The target is FliW, a flagellar assembly factor from Paenibacillus. The site is a patchwork of loops, short helices and a strand, mixing hydrophobic side chains with charged ones. The binder is a 113-residue nanobody, numbered sequentially rather than by an antibody scheme.

Target sequence: MIVQSTRFGEIDVSDEQLITFEAGIFGFETNRRYALLQLDNEDPTFHVLQSLSDADLAFVIAEPFLFEPAYEFELPKAISEQLEIKNEGDTQVFGIVSVRAKDNVTMNLKAPIILNKKRNKAAQIILESTNHPIRHSLIKGGA

Starting nanobody: DVQLVESGGGLVQPGGSLRLSCAASESAGLSYYMAWYRQGPGEQRELVAVINDDGLTKYADSVKGRFTISRDNAKNMVYLLMSNLRPEDTAVYYCNRKLFGPWGQGTQVTVSS

Modelled complex:
């Protein structure tokens, strides 16, 4: 499948890269289908969710555990059922990364994305029972 | 239901090494994220290391360069290789599935001269 991206141009993506958000991403609920891409072929830290229908819409994402190893939460049963999760080995977690300036890079730890890798189904959820920040800084120390 | 069984703890002198093992039941296997935590006497449980299914690892600052987490998905095993052990590493060590419960019984590591 050929996907148009303002950032990457034309991309040939396989079916294994296609992710469905039945409820979309908050603020973009009508964009439900995305291609999961690696941001840099030599650095697996960051990924991109590229909208299949809007070449200008993409989200930079990363696994929160790479930045906060102690990050944890209990996955709600309703979300597990919605995503058809049968095996905990298929459940991957991402946080949306926002770049507002060179020294202002944050991750939303309050509203993670949960991906069932076997079904290629995802949902963004809000962690109401925890005090995780929406704008968790990824920049250590400094300014 | 997943059961996690930790083993390999014991008494060791400072500077010594231990290899901890965590066996997950065959019915569920390992989760995408696996971690080791520890809890010392009178302390809160703290993260030691985490590994994802792709083999990416992160460590608590107190153990970086001394401990190595690894996983064998075919055997449903997670390991913690502990080197250059110090008295402050004395704790009960737990293997955990980050997003999914429950906790196992843990394995005691005691570092004493």
């Amino acid at each position: 499948m050929i996907v148009q991206s303002t950032r990457f141009g034309e991309i040939d993506v396989s079916d294994e890269q296609l992710i469905t958000f039945e409820a979309g991403i908050f603020g973009f609920e009508t964009n439900r289908r995305y291609a999961l891409l690696q941001l840099d072929n030599e650095d697996p830290t960051f990924h991109v969710l590229q909208s299949l229908s809007d070449a200008d819409l993409a989200f930079v994402i990363a696994e929160p555990f790479l930045f906060e190893p102690a990050y944890e939460f209990e996955l709600p049963k309703a979300i597990s059922e919605q995503l058809e999760i049968k095996n905990e080995g298929d459940t991957q977690v991402f946080g949306i990364v926002s770049v507002r300036a060179k020294d202002n890079v944050t991750m939303n730890l309050k509203a993670p994305i949960i991906l069932n890798k076997k079904r290629n189904k995802a949902a963004q959820i809000i962690l109401e029972s925890t005090n995780h920040p929406i704008r968790h800084s990824l920049i250590k120390g400094g300014a | 239901d997943v059961q996690l069984v930790e083993s390999g703890g014991g008494l060791v002198q400072p500077g010594g090494s231990l290899r901890l093992s965590c066996a997950a039941s065959e019915s569920a296997g390992l989760s995408y994220y696996m971690a080791w935590y520890r809890q010392g006497p009178g302390e809160q449980r703290e993260l030691v290391a985490v590994i994802n299914d792709d083999g990416l690892t992160k460590y608590a600052d107190s153990v970086k360069g001394r401990f190595t987490i690894s996983r064998d998905n075919a055997k449903n095993m997670v390991y913690l290789l502990m080197s250059n052990l110090r008295p402050e590493d004395t704790a009960v060590y737990y293997c955990n599935r980050k997003l999914f419960g429950p906790w196992g019984q843990g394995t005691q590591v005691t570092v004493s001269s």

Initially, the nanobody's CDR1 lies against target residues Glu63, Phe65 and Glu88 to Val93. CDR2 covers Leu66 and Pro69, while CDR3 reaches Phe73 and Leu75. Every structure and outcome here is computed, and none has been confirmed by experiment. Each variant is compared with the working design, the best one up to that point.

## Variant 1: Tyr33 to Arg

Changing Tyr33 to Arg in CDR1 greatly destabilizes the modeled complex. The tyrosine hydrogen bonds to target Glu63 and the Val93 backbone while packing against Glu63, Phe65, Gln92 and Val93. Arginine could in principle pair with Glu63, but no reliable binding position emerges, suggesting that charge cannot replace the ring's fit.

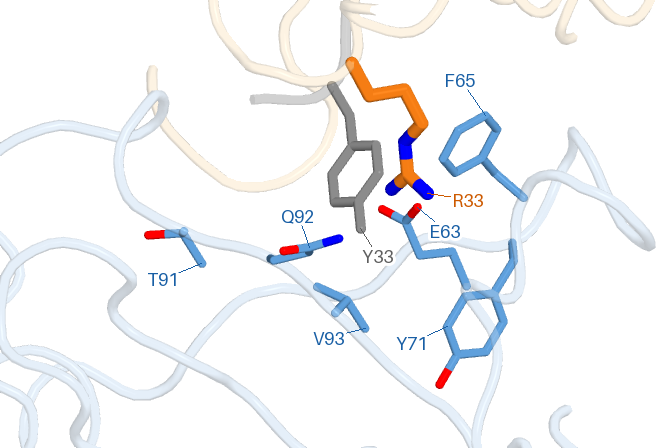
Tyr33 to Arg near Glu63, Phe65 and Val93, with the old side chain gray, the new one orange and target residues blue. Here and below, any dashes link polar atoms that lie close in one sampled model; the text follows the consensus of the predictions, so the two can differ.

## Variant 2: Leu56 to Ile

With Leu56 changed to Ile in CDR2, the binder is predicted to outperform the working design. Leucine rests on target Leu66, whereas isoleucine packs against Phe65. Branching closer to the backbone may suit that aromatic neighbor. Ile56 is carried forward.

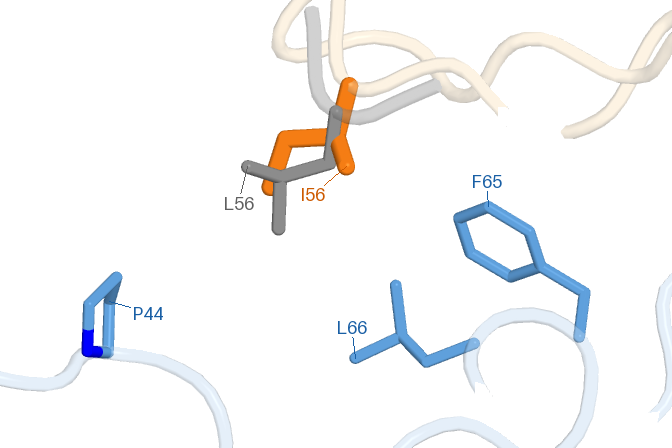
Leu56 to Ile, with target Pro44, Phe65 and Leu66.

## Variant 3: Tyr32 to His

Substituting Tyr32 to His in CDR1 is expected to reduce affinity sharply. Tyrosine hydrogen bonds to target Gln92, makes a backbone bond with Glu88, and packs on Gly89, Thr91, Gln92 and Lys117. Histidine bonds to Glu63 and Lys117 and moves the backbone bond to Gly89.

Elsewhere, binder Asp53 gains a salt bridge to Lys117, but binder Asp54 approaches the like-charged Glu63, and binder Leu99 loses its hold on Leu75 and Val93. These costs may outweigh the new bonds.

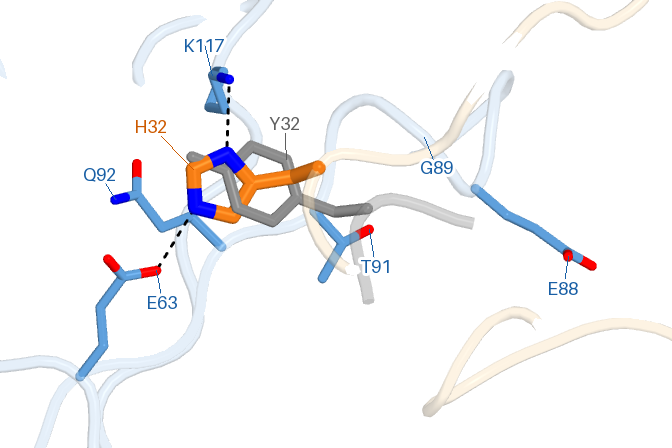
Tyr32 to His, with target Glu63, Gly89, Gln92 and Lys117.

## Variant 4: Tyr33 to Gln

With Tyr33 changed to Gln, predicted engagement of the target is much poorer, and the binder finds no convincing placement. Glutamine can form hydrogen bonds, but probably lacks the reach and flat surface to span target Glu63, Phe65 and Val93.

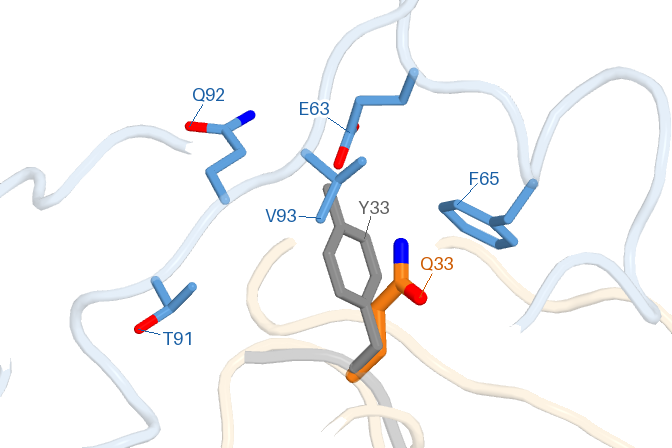
Tyr33 to Gln, with target Glu63, Phe65, Gln92 and Val93.

## Variant 5: Thr57 to Ala

Changing Thr57 to Ala in CDR2 leaves the modeled complex essentially unaffected. Neither residue makes lasting contact with the target, which likely explains the indifference. Thr57 stays.

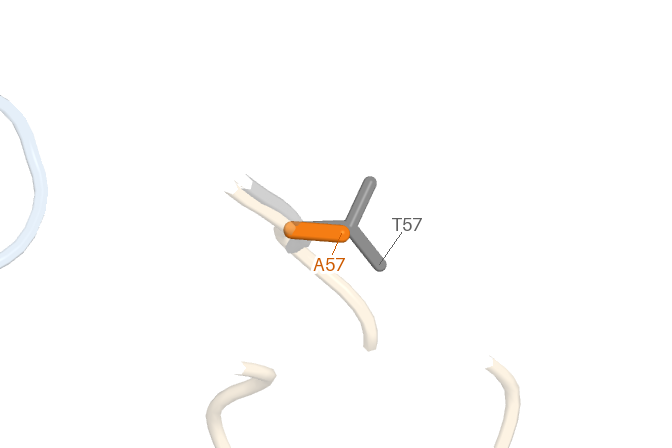
Thr57 to Ala, with no target residue close enough to draw.

## Variant 6: Tyr32 to Pro

With Tyr32 changed to Pro, the binder is predicted to fall far short of the working design. Proline touches only target Thr91. It has neither a backbone NH nor a polar side chain, and the bonds to Glu88 and Gln92 vanish. Neighboring binder residues Ser31 and Tyr33 lose packing too, suggesting a disturbed loop.

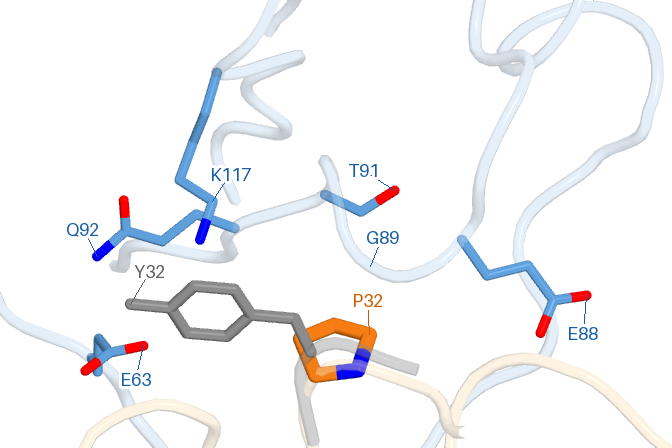
Tyr32 to Pro, with target Glu88, Thr91 and Gln92.

## Variant 7: Leu30 to Phe

Substituting Leu30 to Phe in CDR1 is expected to lower affinity. Leucine only grazes target Glu88 and Gly89, and phenylalanine merely adds a brush with Asn87. These contacts do not explain the decline.

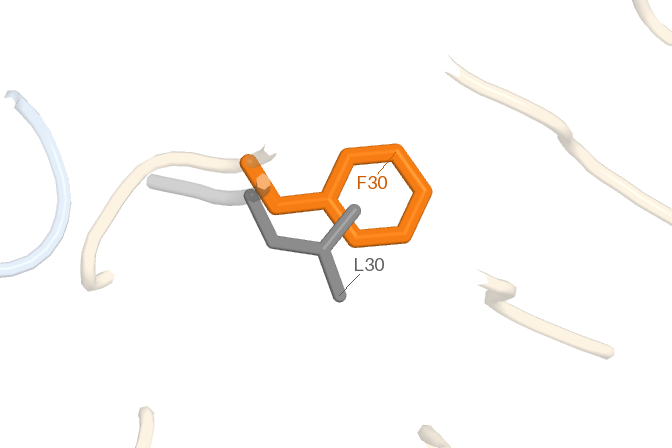
Leu30 to Phe, with no target residue near enough to show.

## Variant 8: Positions 31, 32 and 100

With Ser31 to Arg, Tyr32 to Trp and Phe100 to Pro together, predicted engagement is far weaker, and no dependable arrangement appears. Ser31 had hydrogen bonded to target Glu88, beside Tyr32, while Phe100 in CDR3 packed on Leu75, Glu88 and Thr91. Crowding in CDR1 and the lost CDR3 ring could both contribute, but their effects cannot be separated.

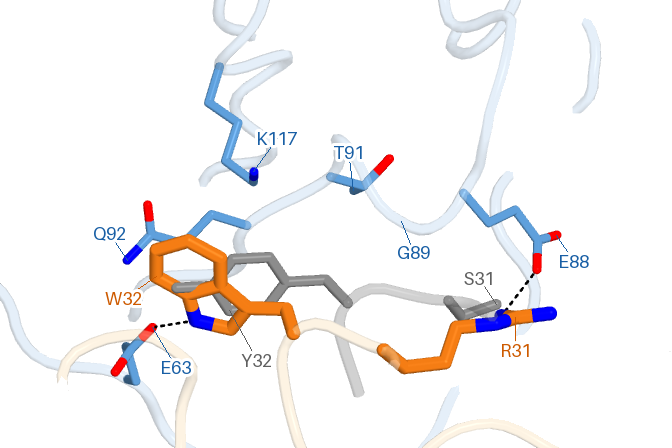
Tyr32 to Trp and Ser31 to Arg, with target Glu88, Gly89 and Gln92.

## Variant 9: Tyr32 to Leu

Changing Tyr32 to Leu strongly destabilizes the modeled complex. Leucine keeps the backbone bond to target Glu88 and packs on Thr91 and Gln92, but loses the Gln92 hydrogen bond and contact with Gly89 and Lys117. Hydrophobic bulk alone seems insufficient in this polar corner.

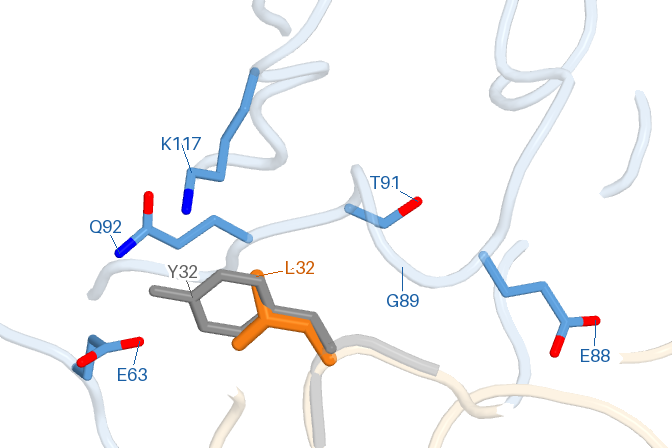
Tyr32 to Leu, with target Glu88, Thr91, Gln92 and Lys117.

## Variant 10: Phe100 to Ala

With Phe100 changed to Ala, the binder is predicted to underperform the working design by a wide margin. The ring's packing on target Leu75, Glu88 and Thr91 gives way to contact with Glu74. Binder Leu47, Val50 and Lys58 also lose contacts around target Pro69 and Ala70, so the ring may help seat the whole nanobody.

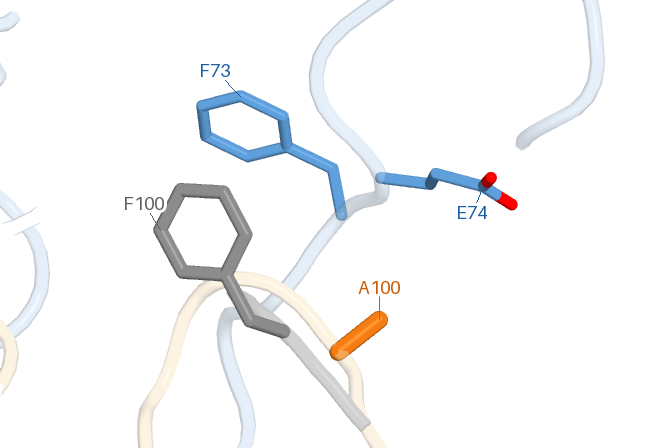
Phe100 to Ala near target Phe73 and Glu74, with the old binder overlaid on the new pose.

## Variant 11: Positions 31, 58 and 99

Combining Ser31 to Gly, Lys58 to Arg and Leu99 to Gly is expected to boost affinity. In CDR2, Arg58 keeps lysine's packing on target Phe65, Leu66 and Pro69 and adds a hydrogen bond to the Leu66 backbone. Gly31 gives up serine's bond to Glu88, and Gly99 in CDR3 gives up contacts with Phe73, Leu75 and Val93.

Meanwhile, binder Phe100 gains Val93, and binder Tyr32 shifts its backbone bond from Glu88 to Gly89 while shedding some packing. The glycines may let the loops resettle, though no substitution can be credited individually. All three are carried forward.

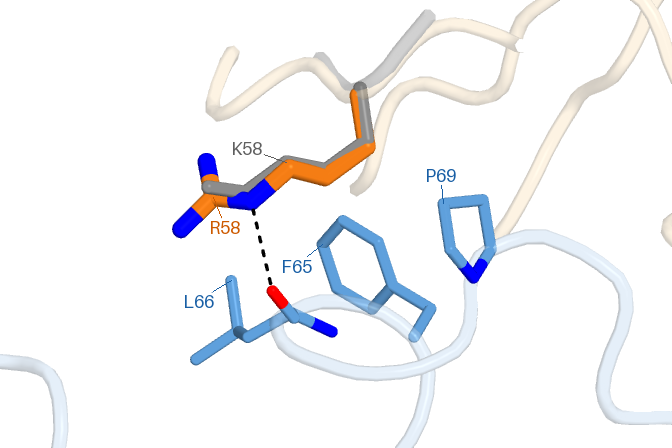
Lys58 to Arg, with target Phe65, Leu66 and Pro69.

## Variant 12: Asn52 to Tyr

With Asn52 changed to Tyr in CDR2, predicted engagement is much worse, with no credible docking position. The compact asparagine hydrogen bonds to target Glu63 and packs against Phe65. Tyrosine is probably too large for that space.

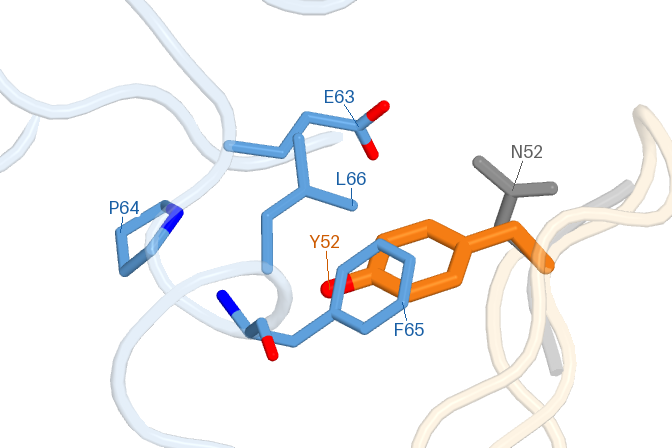
Asn52 to Tyr, overlaid on the earlier pose beside target Glu63 and Phe65.

## Variant 13: Tyr32 to Arg

Changing Tyr32 to Arg destabilizes the modeled complex. Arginine forms a salt bridge with target Glu63 and keeps the Gly89 backbone bond, but loses the hydrogen bond to Gln92. In CDR3, Phe100 lets go of target Thr91 and Val93, and Gly101 of Glu88. The charge pair apparently cannot repay those losses.

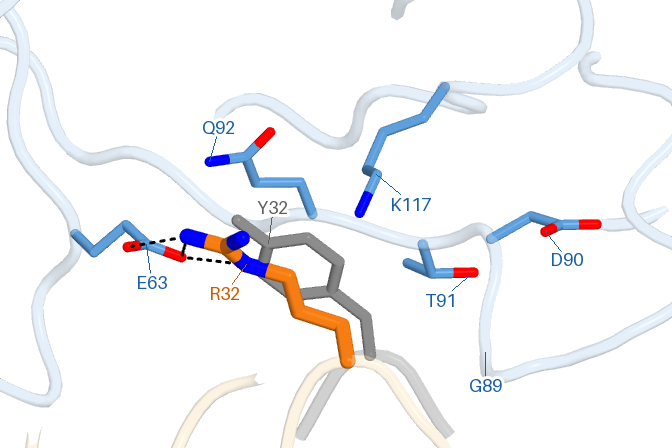
Tyr32 to Arg, with target Glu63, Gly89 and Gln92.

## Variant 14: Tyr32 to Asp

With Tyr32 changed to Asp, the binder is predicted to trail the working design badly and has no well-defined placement. The short aspartate may fail to reproduce tyrosine's contact with target Gln92, and it brings negative charge near Glu63.

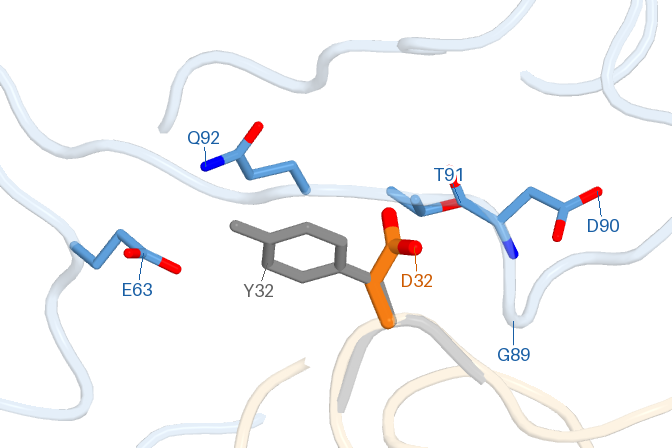
Tyr32 to Asp, overlaid on the earlier pose near target Glu63, Asp90 and Gln92.

## Variant 15: Positions 31, 33 and 58

Combining Gly31 to Thr, Tyr33 to Trp and Arg58 to Ala is expected to cut affinity severely, leaving no trustworthy complex. Threonine restricts the loop, tryptophan lacks the hydroxyl suited to target Glu63 and Val93, and alanine cannot reproduce arginine's bond to Leu66. Any of these could be responsible.

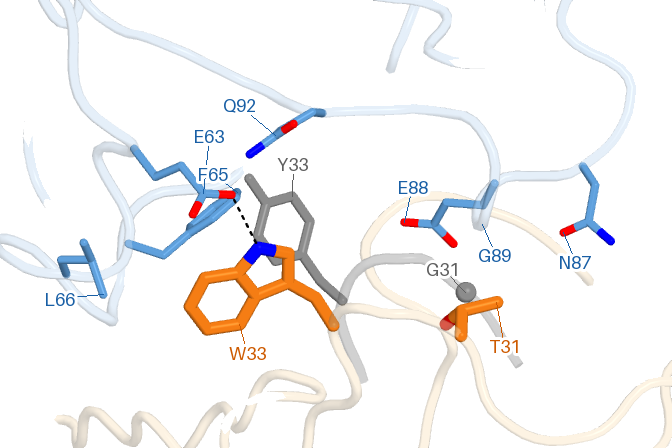
Tyr33 to Trp and Gly31 to Thr, with target Glu63, Phe65, Glu88 and Gly89.

## Variant 16: Positions 32, 33 and 100

With Tyr32 to Asn, Tyr33 to Asn and Phe100 to Asp, predicted engagement drops steeply, and the binder's position is unresolved. Three rings that packed around target Thr91 to Val93 become small polar groups, one of them an acid where phenylalanine met Phe73, Leu75 and Glu88. Lost packing is a plausible shared cause.

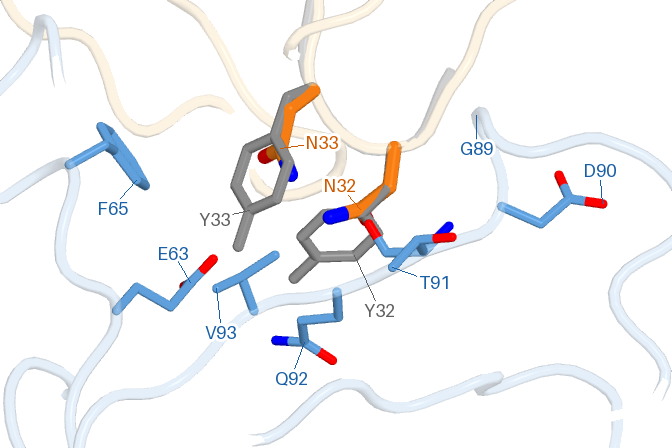
Tyr33 to Asn and Tyr32 to Asn, overlaid on the earlier pose near target Glu63, Gln92 and Val93.

## Variant 17: Tyr33 to His

Changing Tyr33 to His heavily destabilizes the modeled complex. Histidine keeps the hydrogen bond to target Glu63 and packing on Phe65, but loses Gln92 and Val93, including the backbone bond. Binder Tyr32 and Ile56 lose contacts as well. The smaller ring seems unable to bridge both sides of this spot.

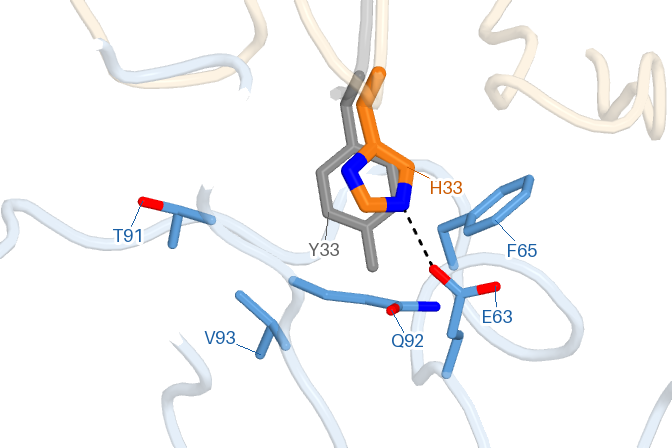
Tyr33 to His, with target Glu63, Phe65, Gln92 and Val93.

## Variant 18: Tyr32 to His

With Tyr32 changed to His, the binder is now predicted to outperform the working design. Histidine retains tyrosine's bonds to target Gly89 and Gln92 and adds hydrogen bonds to Glu63 and Lys117. Binder Asp53 also gains a salt bridge to Lys117. His32 is kept.

The same substitution fared very poorly in variant 3, before Gly31, Arg58 and Gly99 arrived. This time the Gly89 backbone bond already exists, the Gln92 bond survives, and there is no Leu99 to dislodge. The altered surroundings probably make the difference.

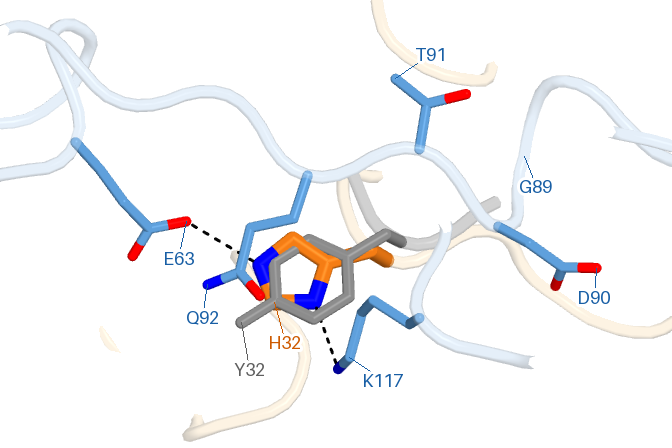
Tyr32 to His, with target Glu63, Gly89, Gln92 and Lys117.

## What the target wants

Variant 18 is the best design overall, with a confidently modeled interface and a far better predicted result than the start. It carries Ser31 to Gly, Tyr32 to His, Leu56 to Ile, Lys58 to Arg and Leu99 to Gly.

Final nanobody: DVQLVESGGGLVQPGGSLRLSCAASESAGLGHYMAWYRQGPGEQRELVAVINDDGITRYADSVKGRFTISRDNAKNMVYLLMSNLRPEDTAVYYCNRKGFGPWGQGTQVTVSS

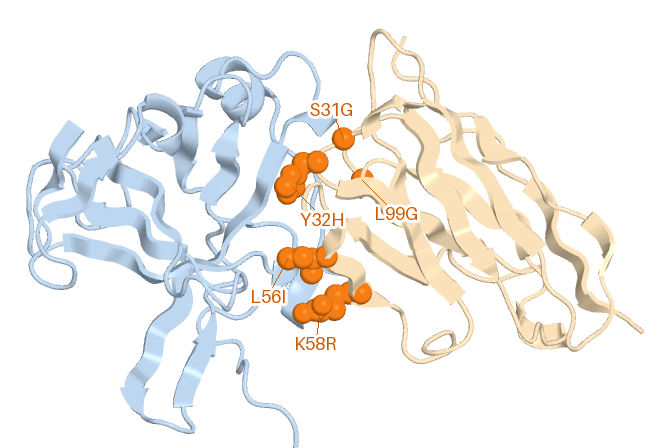
The final complex, with the target pale blue, the binder pale orange and the changed side chains as orange spheres.

The predictions favor two aromatic anchors on the binder: Tyr33, spanning target Glu63, Phe65 and the Val93 backbone, and Phe100, covering Leu75, Thr91 and Val93. Position 32 prefers a ring that can hydrogen bond to target Gln92, with histidine ahead of tyrosine only once Gly31, Arg58 and Gly99 are present. In CDR2, they favor compact, polar Asn52 beside target Glu63, hydrophobic Ile56 against Phe65 and, as part of that same trio, a long Arg58 reaching the Leu66 backbone.

They disfavor replacing either anchor, adding bulk at positions 30 or 52, and putting proline, leucine or a charged residue at position 32. Above all, they favor new polar contacts that leave the surrounding packing intact.